# Fitting a nanobody to an acidic helical surface

A lone phenylalanine is the only aromatic residue in this site, a mostly helical surface rich in glutamate and aspartate. The target is D-alanine--poly(phosphoribitol) ligase subunit 2 from a Clostridiaceae bacterium. All structures and binding effects here are computed, not measured.

Target: MYQLSEEQKNTLDELILEICEEEEVINNPDLDWFELDYMDSLSFVELIVDLSDAFDIVITPTEFEREEVSTLRKVEAIVCEKLAEKA

Starting nanobody: QVQLQESGGGLVQAGGSLRLSCVASGRLGFHVRNVWFRQAPGKERKFVAAIQYGKTEYAESVKGRFTISRDNAKNTVHLQMNSLKPEDTAVYYCHSEDRRRGVDYWGKGTQVTVSS

Here is the predicted structure of the unmutated complex.
């Protein structure tokens, strides 16, 4: 049951916000950013690279279906899971 | 194309303090790694401090005396230099590494001179 520290949560939020450019994706954890066109396949790959680098974890683009990575809540859960596997 | 401008250098007595600033002409993304380097006359450019994702790194020679910080709202990176020594005399360069664009940016440098 890994939970992000305040600093880790801020890092995750800032990286997502930088790509989506809409604060509502941070303020509404279940908001689907693909449905709203705030993110697409290319920018999602950029997010994965940023997250992998920032958290020193490995996420590959083919690991997940689009619906598994469509919201802040889902991506945060993945990051927490990857961090728990390292610890 | 981003341009970096350093400021805050000057002449200071040993034991004194200086605060360097590096302002970027365009928005630097949160993902950008910001670094201060310094180069003393006749020597290679050496790492001083870095900040990325809110995490900081310091050269051993400056730990506890220098503090790097970033003000995202003002698009500015700072280097607070305390307890300065003559050995800190150098031109200090601001550097930004933008991994998404695959480019580096360098400032022109600011002179810091520490007299005994």
């Amino acid at each position: 049951m890994y939970q992000l520290s305040e600093e880790q949560k801020n890092t995750l939020d800032e990286l997502i916000l930088e790509i989506c450019e809409e604060e509502e994706v941070i303020n509404n954890p279940d908001l689907d950013w693909f449905e709203l066109d705030y993110m697409d396949s290319l920018s999602f790959v950029e997010l994965i690279v940023d997250l992998s680098d920032a958290f020193d974890i490995v996420i590959t683009p083919t690991e997940f279906e689009r619906e598994e990575v469509s919201t802040l809540r889902k991506v945060e859960a993945i990051v927490c899971e990857k961090l728990a596997e390292k610890a | 194309q981003v341009q970096l401008q350093e400021s805050g250098g000057g002449l200071v007595q040993a034991g004194g303090s200086l605060r360097l600033s590096c302002v970027a002409s365009g928005r630097l993304g949160f993902h950008v790694r910001n670094v201060w380097f310094r180069q003393a006359p006749g020597k290679e450019r050496k790492f001083v401090a870095a900040i990325q994702y809110g995490k900081t790194e310091y050269a051993e020679s400056v730990k506890g005396r220098f503090t790097i910080s970033r003000d995202n709202a003002k698009n500015t990176v700072h280097l607070q230099m305390n307890s300065l020594k003559p050995e800190d005399t150098a031109v200090y360069y601001c550097h930004s590494e933008d991994r998404r664009r695959g480019v580096d940016y360098w400032g022109k440098g600011t002179q810091v001179t520490v007299s005994s």

Numbering is sequential along each chain, without an antibody numbering scheme. Each step changes the binder and is compared with the parent sequence, the best design so far.

## CDR2 and the neighboring charges

Step 1 is H31Y/Q52R/Y53F. Binder H31 hydrogen-bonds to target E18, Q52 has no steady contact, and Y53 rests against target L15, D53 and A54. Note on this trio: predicted binding goes down. No reliable pose emerges to explain why, and the parent stays.

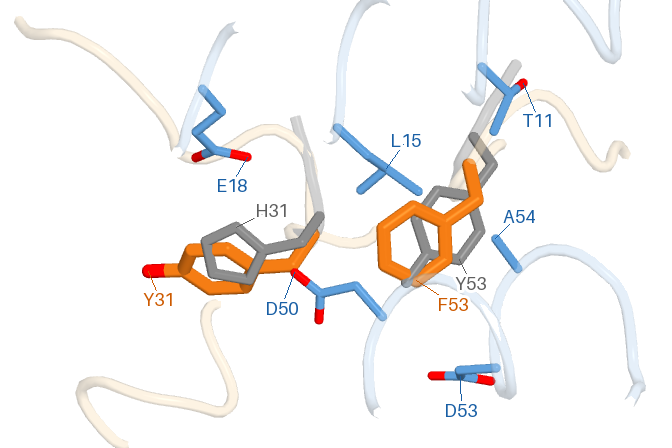
Y53F and H31Y near target L15, E18, D53 and A54, with old side chains gray, new ones orange and target residues blue. Each close-up shows one of several predicted models, with close polar atoms joined by dashes; the discussion ignores those that don't recur across predictions.

Step 2, G54H, replaces a glycine that only grazes target E7. When it is modeled, the complex is stabilized, so H54 is kept. The histidine lies against E7 and hydrogen-bonds to target N10, probably using surface that glycine cannot reach. Binder K55 moves its hydrogen bond from the backbone of target A54 to that of D53 and gains a salt bridge with target D56.

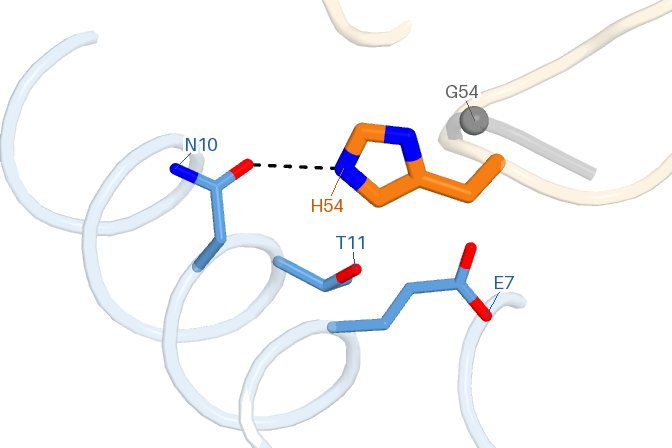
G54H beside target E7, N10 and T11.

Step 3 is Y53W/H54D/R100G. Binder Y53 now also hydrogen-bonds to target D53, H54 meets target E7 and N10, and R100 pairs with target E18 and D50 while touching I19. The predicted verdict is strongly destabilizing, with no trustworthy pose. Adding an acid and removing a base plausibly suits this acidic surface poorly, though the tryptophan may also matter.

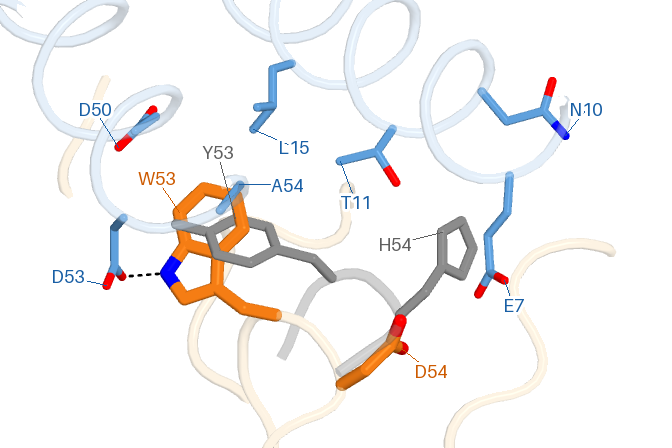
Y53W and H54D with target E7, N10, L15, D53 and A54.

Step 4 is H31K/H54L/K55M. Binder H31 bonds to target E18, H54 contacts target E7 and N10, and K55 engages target D53, A54 and D56. Note on these substitutions: predicted binding rises sharply, and all three enter the parent sequence.

K31 forms salt bridges with target E18 and D50. L54 packs against target N10 and E14, its backbone hydrogen-bonding to T11, while M55 spreads across target E7, Q8, T11, A54 and F55. Binder Y53 gains target T11 and binder T56 hydrogen-bonds to target E7, although binder F30 releases target T11, L15 and E18. The likely benefit combines charge pairing with nonpolar burial, but this step cannot divide the credit.

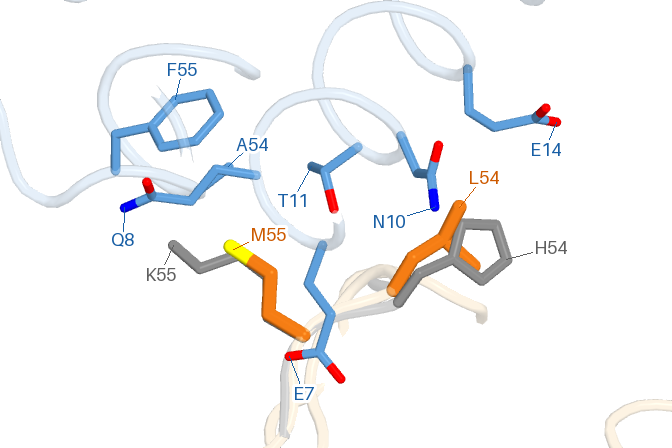
K55M and H54L among target E7, N10, T11, E14, A54 and F55, with the old binder laid onto the new pose.

## The surface around target T11

Step 5 is Y53M/L54N. Binder Y53 covers target T11, L15, D53 and A54, and L54 lies along target N10 and E14. When the pair is modeled, the complex is greatly destabilized and its geometry uncertain. Losing either the ring or the nonpolar leucine could be responsible.

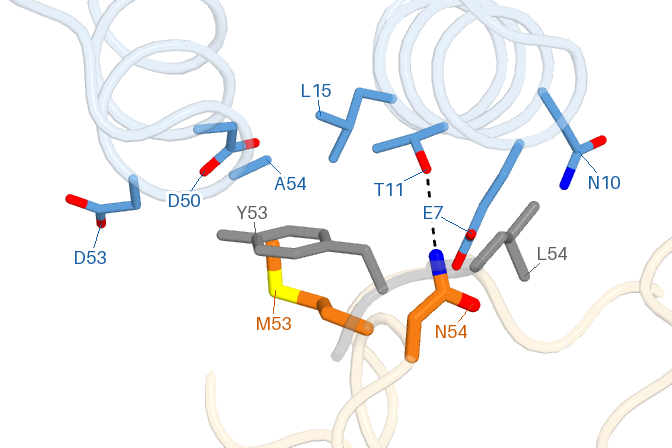
Y53M and L54N near target N10, T11, L15 and D53.

Step 6, Y53F/L54N/R99Y, alters those same contacts along with binder R99, a salt-bridge partner of target D53. The computed verdict is heavily destabilizing, without a dependable pose. Phenylalanine keeps the ring, but neither it nor tyrosine at 99 can reproduce the earlier polar interactions with target D53.

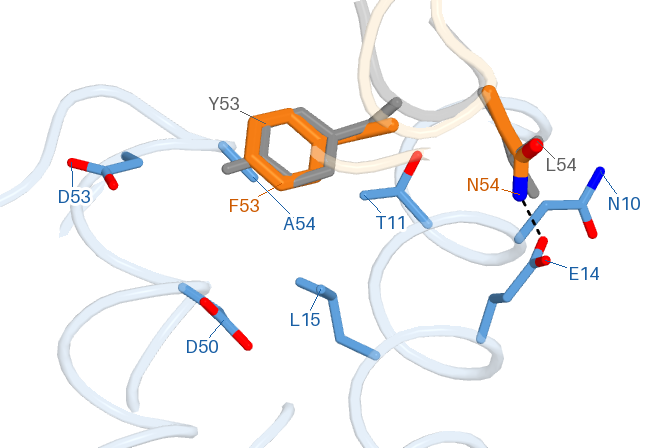
Y53F and L54N near target N10, E14, L15 and D53.

Step 7, M55G, removes the side chain lying across target E7, Q8, T11, A54 and F55. Note on M55G: predicted binding falls steeply. Glycine holds no steady contact, and the pose shifts. Binder F30 regains its earlier contacts, but K31 loses target E18, and Y53 loses target T11 and its hydrogen bond to D53. This single substitution suggests that methionine anchors the whole arrangement.

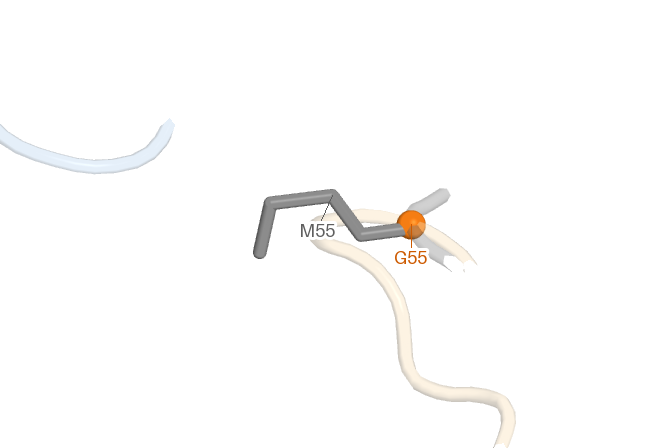
M55G with the old binder laid onto the new pose and no target residue close enough to draw.

Step 8 is Y53F/L54G/M55K, changing the binder stretch that spans target T11, L15, A54 and F55. When it is modeled, the complex is severely destabilized and no convincing pose remains. Glycine and lysine both appear here in the starting design, so restoring them probably undoes packing on which the current pose depends.

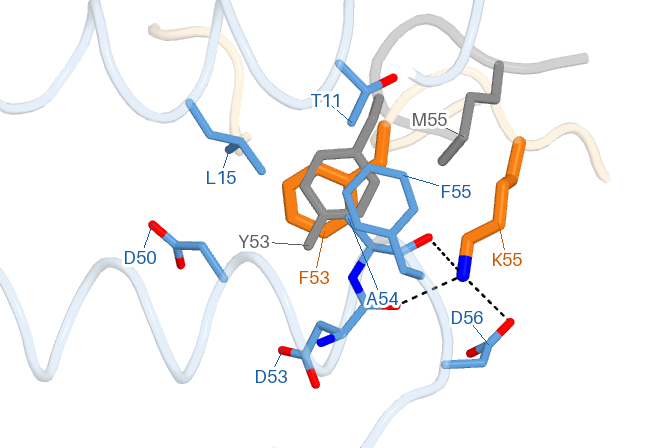
Y53F and M55K by target T11, L15, D53, A54 and F55.

## Around target D53 and E18

Step 9 is Y53Q/R99A. Both original residues engage target D53, tyrosine by a hydrogen bond and arginine by a salt bridge. The predicted verdict is strongly destabilizing, and the binder cannot be placed with confidence. Glutamine can donate hydrogen bonds, but may be a poor cover for target L15 and A54, while alanine offers no charge.

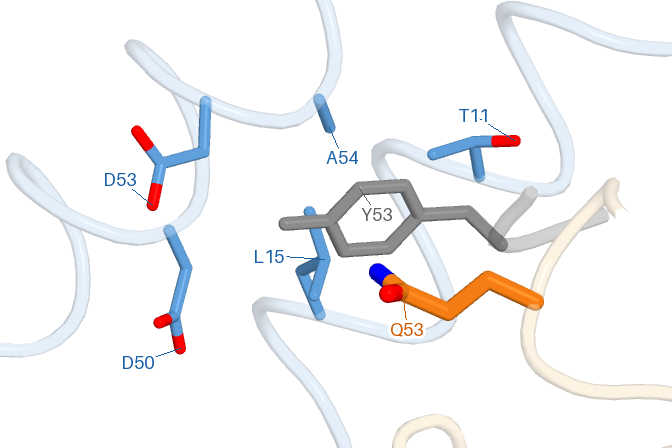
Y53Q facing target T11, L15, D53 and A54.

Step 10 is F30I/R99K. Binder F30 leans on target E14, and R99 pairs with target D53. Note on this pair: expected binding drops a long way. I30 touches target E14 and L15, but K99 finds no steady partner. Binder K31 also loses its salt bridge to target E18, and M55 loses target F55. Apparently, even conserving nonpolar character and charge can disturb distant contacts.

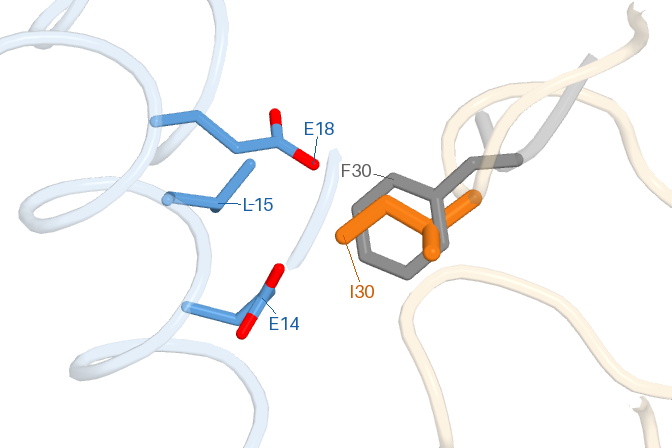
F30I beside target E14, L15 and E18.

Step 11 is K31Y/Y53R/M55R. Binder K31 bridges target E18 and D50, while Y53 and M55 pack around target T11 and A54. When these changes are modeled, the complex is greatly destabilized, with no credible pose. The variant is more positive overall, but probably puts charge where packing is needed and removes it from a useful place.

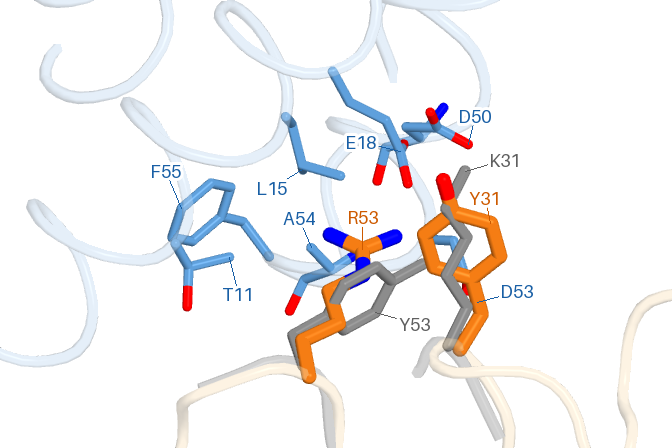
Y53R and K31Y near target L15, E18, D50 and D53, with the variant laid onto the earlier design's pose.

## Along target N10 and E14, and across to D53

Step 12, L54G, removes the leucine resting on target N10 and E14. The computed verdict is sharply destabilizing, and the pose becomes uncertain. Glycine could still make the backbone hydrogen bond to target T11, so lost packing or added loop flexibility is the likelier cause.

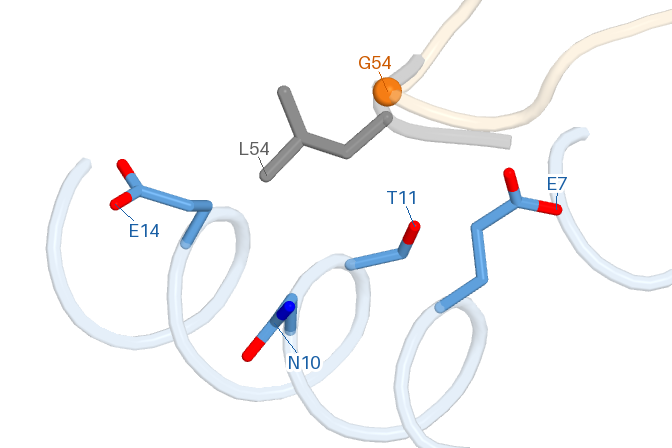
L54G next to target N10, T11 and E14.

Step 13 is F30W/Y53I/R99L. Binder F30 touches target E14, Y53 sits on the target L15 patch, and R99 pairs with target D53. Note on the three together: predicted binding goes far down. With no reliable pose, the cause is unresolved, though neither isoleucine nor leucine has a polar group for that aspartate.

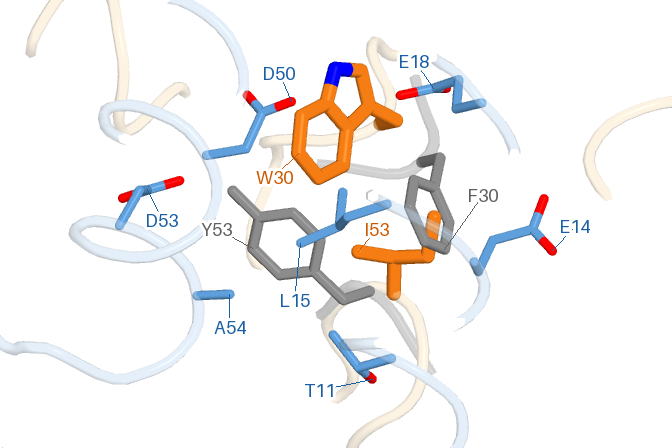
F30W and Y53I near target E14, L15 and D53, with the variant laid onto the earlier design's pose.

Step 14, L54I, swaps the leucine on target N10 and E14 for its isomer. When it is modeled, the complex is strongly destabilized and no settled pose is found. Isoleucine branches closer to the backbone, which suggests that shape matters here beyond hydrophobicity.

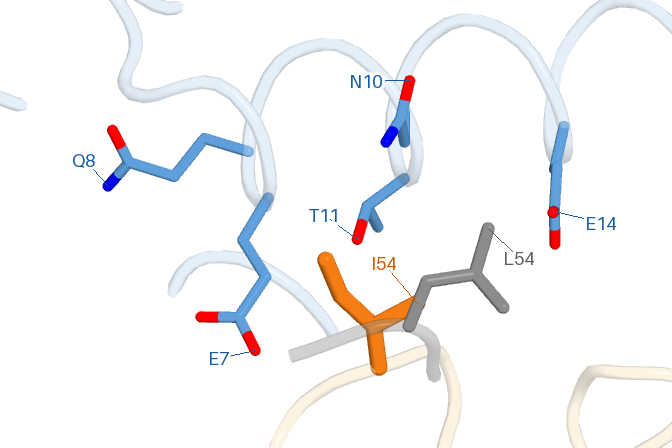
L54I alongside target N10, T11 and E14.

Step 15 is G29D/Q52H. Binder G29 has no steady contact, and Q52 only brushes target D53. The predicted verdict is stabilizing, and both substitutions are carried forward. H52 packs against target D53, D29 makes no lasting contact, and binder R100 loses its salt bridge to target D50. The ring's packing is a plausible reason, but an indirect effect of D29 cannot be excluded.

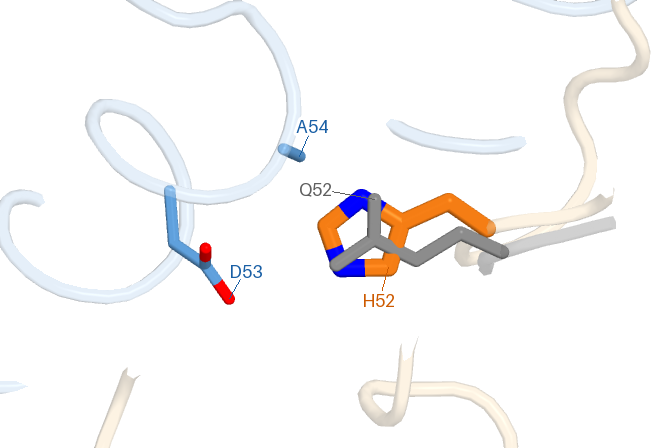
Q52H beside target D53 and A54.

Step 16 is L54E/R99G. Binder L54 packs on target N10, T11 and E14, while R99 now only skims target D53 and D56. Note on this pair: predicted binding declines steeply. G99 has no steady contact, and binder R100 settles against target D53. E54 keeps the backbone hydrogen bond to target T11 but loses the packing and brings its charge close to target E14, so repulsion probably contributes.

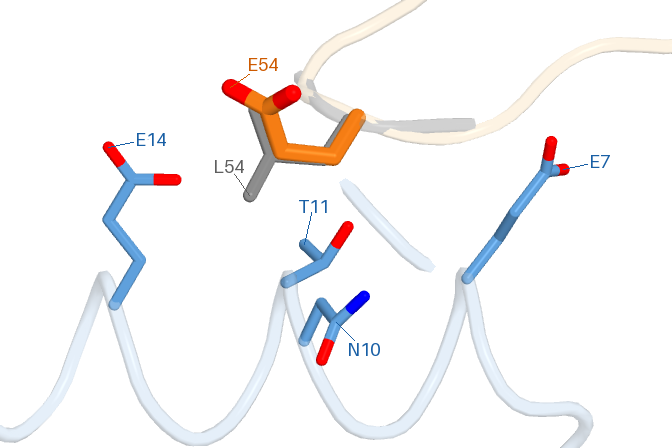
L54E near target N10, T11 and E14.

## What this target wants

The best design comes from step 15 and differs from the start by G29D/H31K/Q52H/G54L/K55M. Its modeled interface is confident, and its predicted binding is far better than the start's.

Final nanobody: QVQLQESGGGLVQAGGSLRLSCVASGRLDFKVRNVWFRQAPGKERKFVAAIHYLMTEYAESVKGRFTISRDNAKNTVHLQMNSLKPEDTAVYYCHSEDRRRGVDYWGKGTQVTVSS

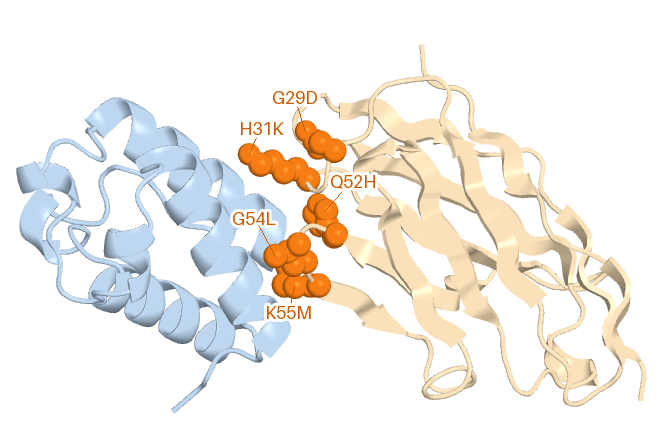
The final complex, with the target pale blue, the binder pale orange and side chains that differ from the start as orange spheres.

The predictions favor a CDR2 that packs closely despite the site's acidity. Binder position 54 wants leucine's shape against target N10, T11 and E14, and position 55 a long nonpolar side chain such as methionine reaching target A54 and F55. Single substitutions support both choices. Tyrosine at 53 covers target L15 and hydrogen-bonds to target D53. Every variant replacing it fares worse, although none changes it alone.

Around this core, the models favor binder K31 between target E18 and D50, H52 against target D53, F30 on target E14, and T56 hydrogen-bonding to target E7. They argue against glycine at 54 or 55, isoleucine or an acid at 54, and adding positive charge at the expense of packing.